# Designing a nanobody against the protease Prp

The target is the bacterial ribosomal-processing cysteine protease Prp.

Target sequence: MIRIATNGLTACQITGHAGYAPKGSDIVCAAVTGIWIGLGFSLEAHSDCLIDVKEIDDGYTMTISHPDASSDLLMKAFITSVSVIADSYPKHIKVITS

Starting nanobody, numbered sequentially rather than by an antibody scheme: EVQLVESGGGLVQAGGSLGLSCSASGLDFDDVTFGWYRQAPGKQREFVARIFQDEVELYADTVKGRFTISRDNAKNTVYLQMNSLKPEDTAVYYCSSLDEFLLRYWGQGTLVTVSS

The predicted pose of the binder on its target:
Amino acid sequence: MIRIATNGLTACQITGHAGYAPKGSDIVCAAVTGIWIGLGFSLEAHSDCLIDVKEIDDGYTMTISHPDASSDLLMKAFITSVSVIADSYPKHIKVITS
Amino acid sequence: EVQLVESGGGLVQAGGSLGLSCSASGLDFDDVTFGWYRQAPGKQREFVARIFQDEVELYADTVKGRFTISRDNAKNTVYLQMNSLKPEDTAVYYCSSLDEFLLRYWGQGTLVTVSS
Repeated sequence: MIRIATNGLTACQITGHAGYAPKGSDIVCAAVTGIWIGLGFSLEAHSDCLIDVKEIDDGYTMTISHPDASSDLLMKAFITSVSVIADSYPKHIKVITS
Repeated sequence: EVQLVESGGGLVQAGGSLGLSCSASGLDFDDVTFGWYRQAPGKQREFVARIFQDEVELYADTVKGRFTISRDNAKNTVYLQMNSLKPEDTAVYYCSSLDEFLLRYWGQGTLVTVSS
């Protein structure tokens, strides 16, 4: 199961594996990875914030320093995107908003 | 091993100019986004300028029209030309790279001091 945790605006974390299909053929993992990478480069291109991505034991964290209106909107778009996929694959993705 | 090495920092009078360089190694220079960030004493590190693989440039509002970021892919070097410098520009300036996996690397920093 992929777990996506966020405080809504300035931090998000992805951990685990979808377990939908073998590694390299897991479309659920690929969808989440694409949305994660898209968030990071959208923040770089469309806001003045500083993102910091760190590898952790079973995934990645992203933190946002100097958030602005653009980064807030992009984080909301990210949460919407992963929630739509989680609704389609509830046994493989869980989103936790605090 | 990724290495970013800044140079060109120093003391300059207000209204003056200074050019910074960042030499990059251990990465695929053409595939990486670069940026300049700065940290004044007692403040958080803040965005100054970014340059993407396609050479699109972004600037913080506080430096627009005064600073110019550029990249030379043949020399694996990123530049920051700083003109019309103000005392508020005094900070340690850091070069940064962001790879296609969003992994960020930092240089050691170079001190810029702008005297009034």

All structures and binding outcomes here are computed predictions, and none comes from an experiment.

## 1. Phe52Lys

The edit Phe52Lys, in the nanobody's CDR2, is predicted to diminish binding sharply relative to the starting design, our first reference. Phe52 rests against Glu44 and Ala45 on a target helix, whereas the lysine variant cannot be placed reliably. A positive charge near Glu44 looks attractive, but this spot probably prefers a nonpolar side chain.

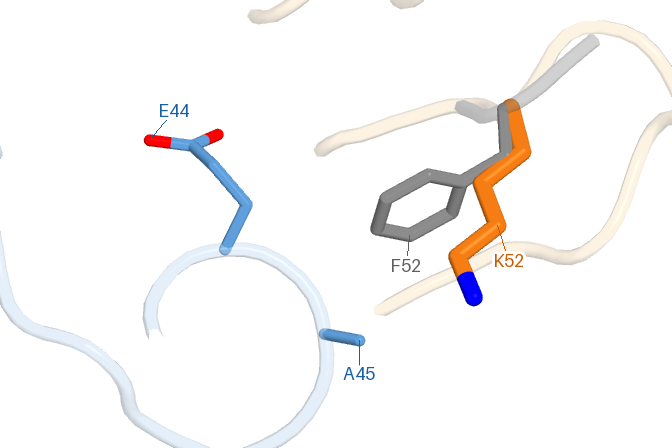
Phe52Lys laid onto the earlier design's pose, with the old side chain gray, the new one orange and target Glu44 and Ala45 blue. These views use one predicted model apiece and draw its polar contacts as dashes; the description keeps to bonds found in a majority of the models.

## 2. Phe52Met

At the same position, Phe52Met is predicted to boost binding. Methionine keeps the contacts with target Glu44 and Ala45, while binder Thr33 now meets target Phe41 and binder Gln44 meets target His66. A flexible, nonpolar chain may let the surfaces settle together better than a rigid ring does. This variant becomes the reference.

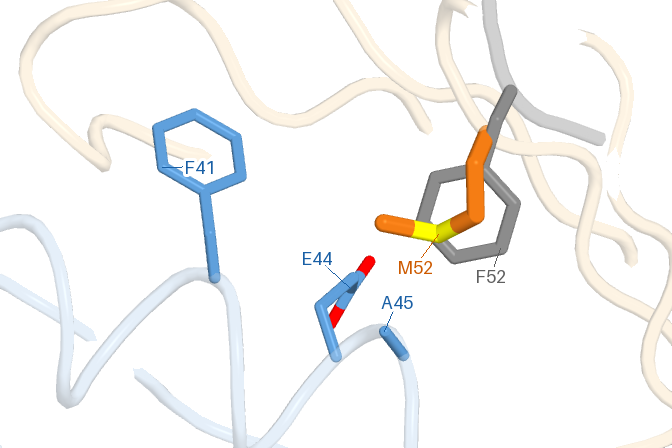
Phe52Met beside target Phe41, Glu44 and Ala45.

## 3. Leu102Tyr

In CDR3, Leu102Tyr is predicted to diminish binding greatly. Leucine sits in a hydrophobic patch formed by target Trp36, Ile37, Gly40, Phe41 and Val53; with tyrosine, no convincing complex emerges. Glycine leaves a hollow on a helix surface, and the one at Gly40 may be too small for the ring.

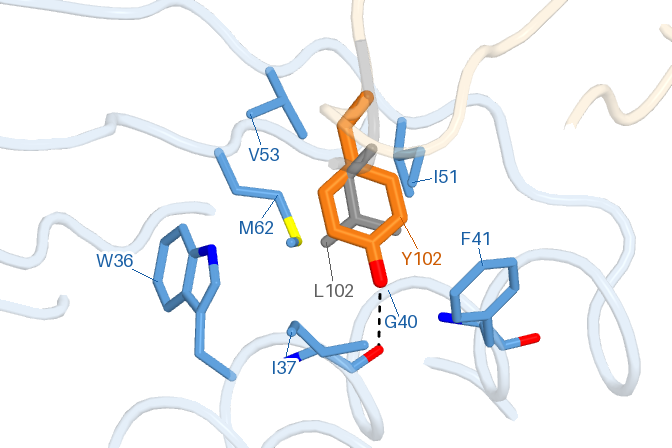
Leu102Tyr among target Trp36, Ile37, Gly40, Phe41 and Val53.

## 4. Leu102Trp

Predicted binding falls steeply with Leu102Trp. Leucine's fit around target Gly40 gives way to an uncertain binding arrangement. Tryptophan is amply hydrophobic, so size or shape is the likelier problem.

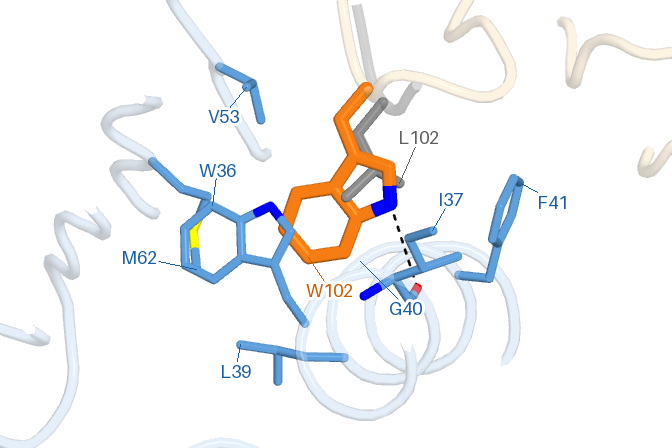
Leu102Trp with target Trp36, Ile37, Gly40, Phe41 and Val53.

## 5. Arg104Lys

The CDR3 edit Arg104Lys is predicted to diminish binding severely. Arginine forms a salt bridge with target Glu44, lies against Leu50 and donates a hydrogen bond to the Ile51 backbone. Lysine preserves the charge, yet the variant finds no dependable placement. Arginine's broad guanidinium group can serve several partners at once, which a single amine probably cannot do here.

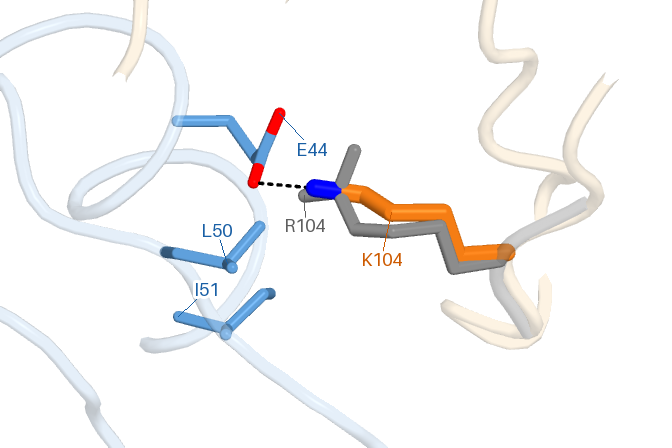
Arg104Lys near target Glu44, Leu50 and Ile51.

## 6. Leu98Asn

Leu98Asn, also in CDR3, brings a large predicted loss of binding. Leucine presses against target Phe41 and Glu44, but asparagine only grazes Glu44 and Ile51. Binder Thr33 also loses contact with target Phe41. A polar amide appears to be a poor cover for this stretch of helix.

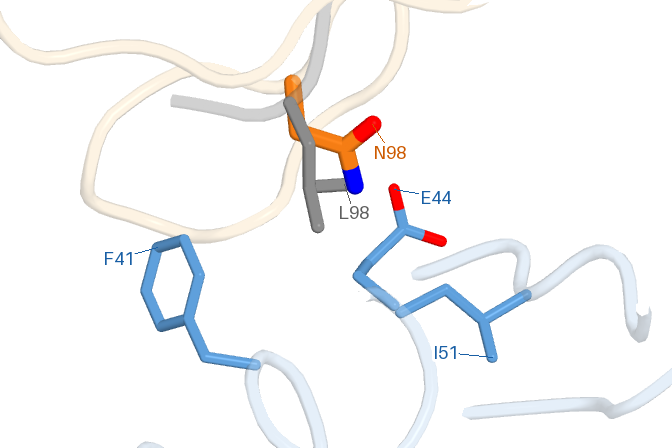
Leu98Asn with target Phe41, Glu44 and Ile51.

## 7. Leu58His

In CDR2, Leu58His is predicted to boost binding. Leucine merely brushes target Glu44, Ala45 and His46. Histidine settles against Ala45, His46 and Ser47, and forms hydrogen bonds to the Ser47 backbone and to Asp48. The target helix gives way to a polar loop here, which plausibly suits a ring that can donate and accept hydrogen bonds. The new reference carries Phe52Met and Leu58His.

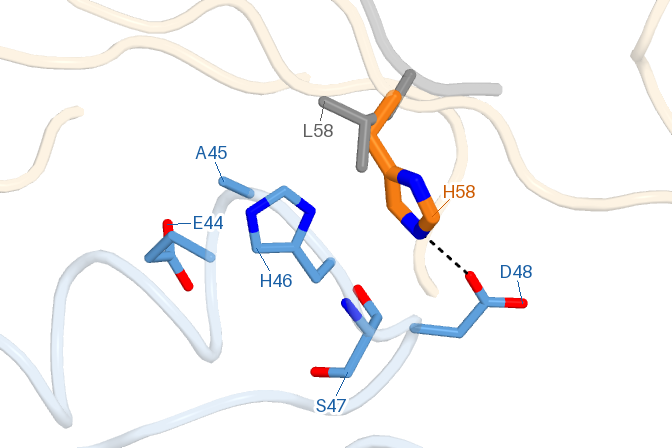
Leu58His alongside target Glu44, Ala45, His46, Ser47 and Asp48.

## 8. Leu102Phe

Back in CDR3, Leu102Phe is predicted to diminish binding strongly. Like leucine, phenylalanine contacts target Ile37, Gly40, Phe41 and Val53. However, binder Thr33 and Leu98 lose their packing against target Phe41, and binder Leu103 loses target Val53. The ring may prop the surfaces apart, an explanation that also fits tyrosine and tryptophan. A residue can keep its own contacts at its neighbors' expense.

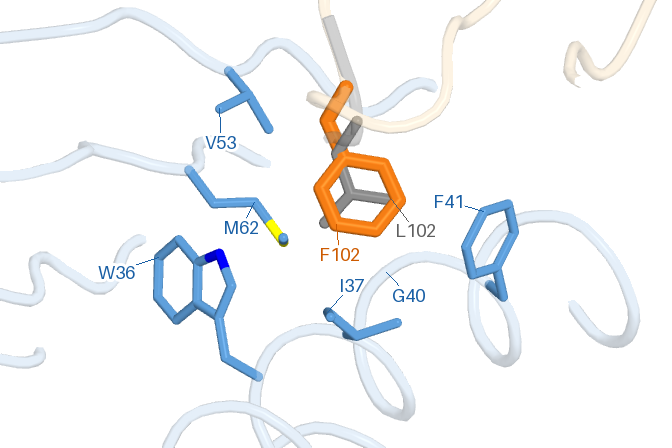
Leu102Phe among target Ile37, Gly40, Phe41 and Val53.

## 9. Asp99Asn

Asp99Asn removes a charge from CDR3 and leaves predicted binding essentially unchanged. Either side chain hardly reaches target Phe41. Binder Thr33 and Leu98 lose their packing on that ring here too, so those losses alone probably do not explain variant 8. The reference keeps Asp99.

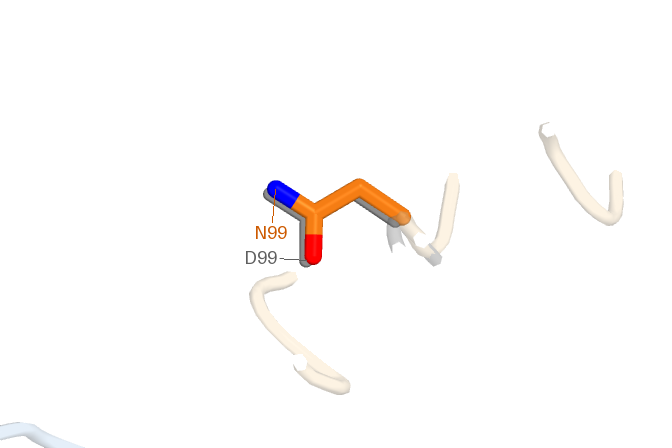
Asp99Asn, with no target residue close enough to be drawn.

## 10. Arg104Lys

Made on the reference containing His58, Arg104Lys is predicted to diminish binding greatly. Lysine retains the salt bridge to target Glu44 and the contact with Leu50, but the hydrogen bond to the Ile51 backbone disappears, as does binder Thr33's contact with target Phe41. Together with variant 5, this suggests that charge is not enough and that arginine's bond to the target strand matters.

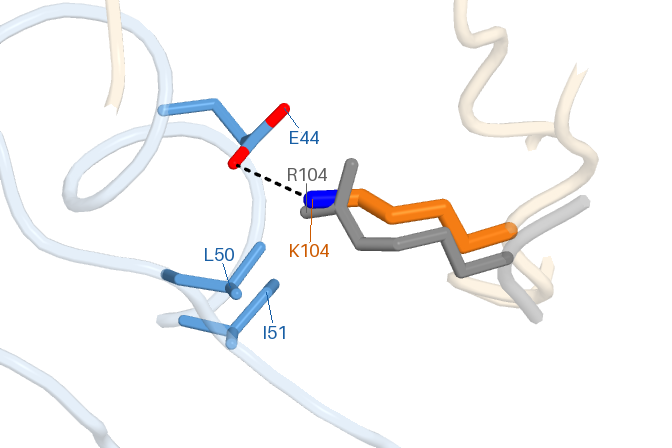
Arg104Lys beside target Glu44, Leu50 and Ile51.

## 11. Thr33Gln

In CDR1, Thr33Gln makes little difference to predicted binding. Threonine's contact with target Phe41 is exchanged for a hydrogen bond to Glu44. The new bond may only repay the cost of taking a flexible, polar side chain out of water. The edit is not kept.

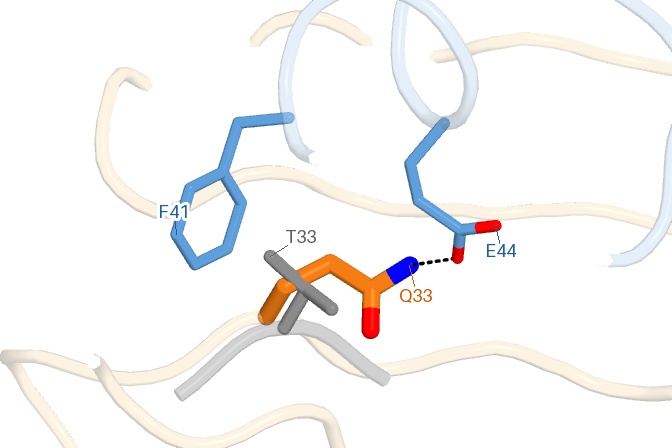
Thr33Gln with target Phe41 and Glu44.

## 12. Phe101Tyr

Predicted binding holds steady with the CDR3 edit Phe101Tyr. Both rings only skim target Ile37 and Val53, so the added hydroxyl probably has little to gain or disturb. The reference stands.

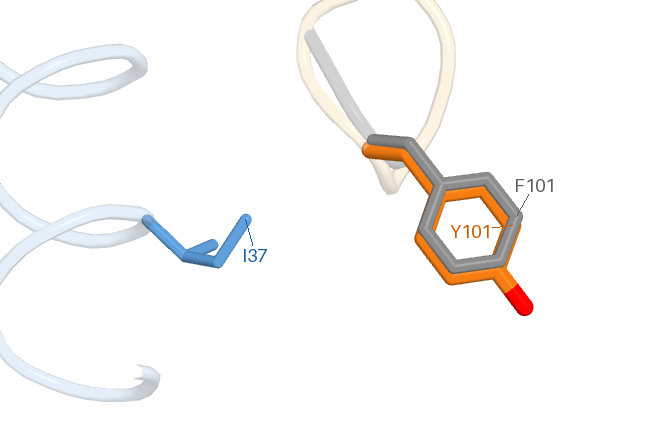
Phe101Tyr near target Ile37.

## 13. Thr33Ala

The CDR1 edit Thr33Ala is predicted to boost binding. Threonine leans on target Phe41, while alanine scarcely reaches it, so the contacts do not explain the gain. Since glutamine also gives up this contact without penalty, it appears dispensable. Thr33Ala joins Phe52Met and Leu58His in the reference.

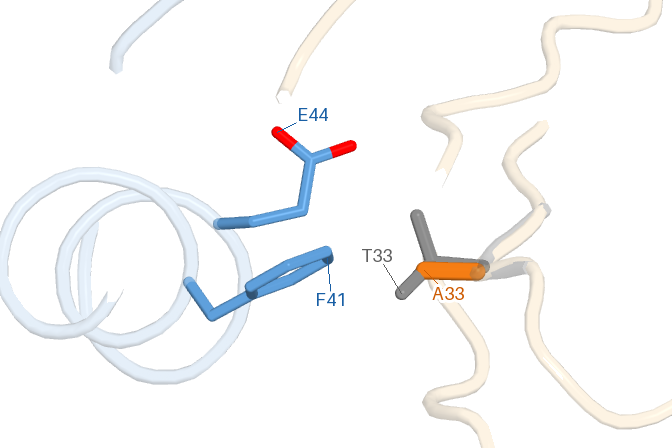
Thr33Ala beside target Phe41 and Glu44.

## 14. Glu100Arg

Reversing a CDR3 charge with Glu100Arg has no appreciable effect on predicted binding. Both residues make only glancing contact with target Ile37 and Phe41, and binder Leu98 loses its packing against target Ile51 at no evident cost. Charge seems to matter little at this edge of the interface, and Glu100 stays.

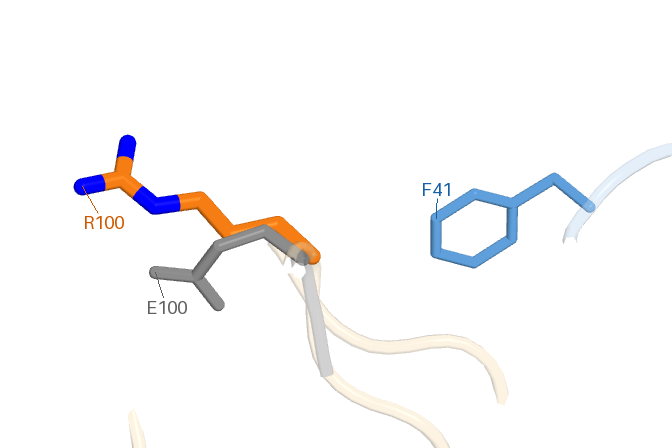
Glu100Arg near target Phe41.

## 15. Arg50Glu

Reversing a CDR2 charge with Arg50Glu is predicted to diminish binding drastically. Arginine lies against target Glu44, forms a salt bridge with it, and hydrogen-bonds to the backbones of Glu44, Ser47 and Cys49. The glutamate variant yields no trustworthy complex. Its carboxylate cannot donate hydrogen bonds to backbone carbonyls and probably repels Glu44.

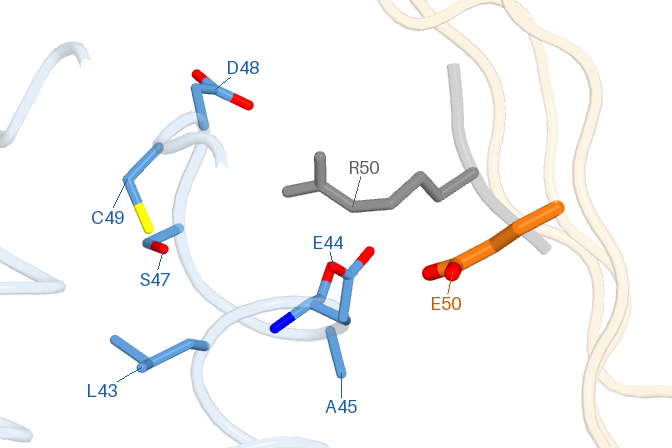
Arg50Glu with target Glu44, Ser47, Asp48 and Cys49.

## 16. Leu98His

In CDR3, Leu98His is predicted to diminish binding by a wide margin. Leucine fits against target Phe41, Glu44 and Ile51, whereas histidine leaves the nanobody's placement in doubt. As with asparagine, a more polar side chain of a different shape seems unable to replace leucine's hydrophobic packing.

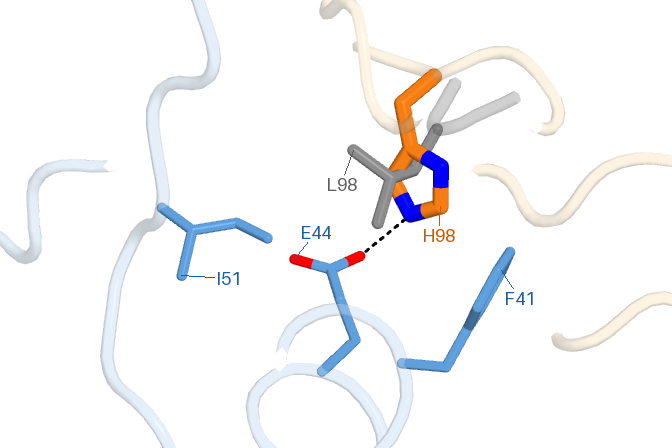
Leu98His among target Phe41, Glu44 and Ile51.

## The resulting design

The best design combines Thr33Ala, Phe52Met and Leu58His. It is predicted to bind far better than the starting nanobody, and its interface is modelled with confidence.

Final sequence: EVQLVESGGGLVQAGGSLGLSCSASGLDFDDVAFGWYRQAPGKQREFVARIMQDEVEHYADTVKGRFTISRDNAKNTVYLQMNSLKPEDTAVYYCSSLDEFLLRYWGQGTLVTVSS

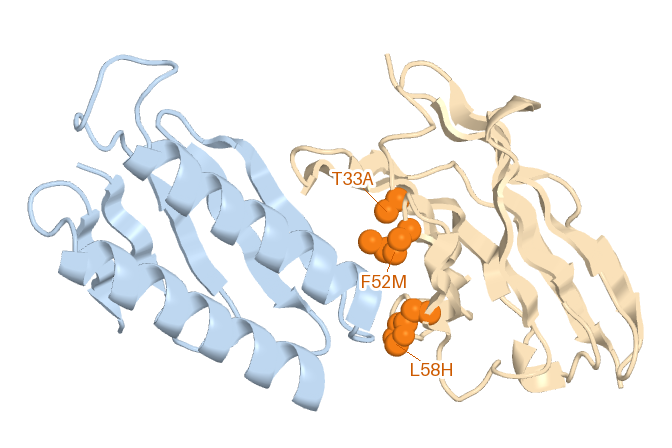
The whole final complex, with the target pale blue, the binder pale orange and the side chains that differ from the start as orange spheres.

## What Prp wants from a binder

The predictions favor arginines at binder positions 50 and 104, which pair with target Glu44 while bonding to nearby backbone. They also favor leucines at 98 and 102, covering the hydrophobic surface around target Gly40 and Phe41. Framework residues add untested support, with binder Tyr37 and Trp106 on target Leu50 and binder Phe47 on target Asp48.

Around this core, the preferred binder residues are a flexible, nonpolar methionine at 52, a small alanine at 33, and a histidine at 58 that hydrogen-bonds to the target loop at Ser47 and Asp48. Positions 99 to 101 tolerate the edits tried but gain nothing from them.

The predictions argue against aromatic rings at binder position 102, polar residues at 98, a negative charge at 50, and lysine at either 52 or 104.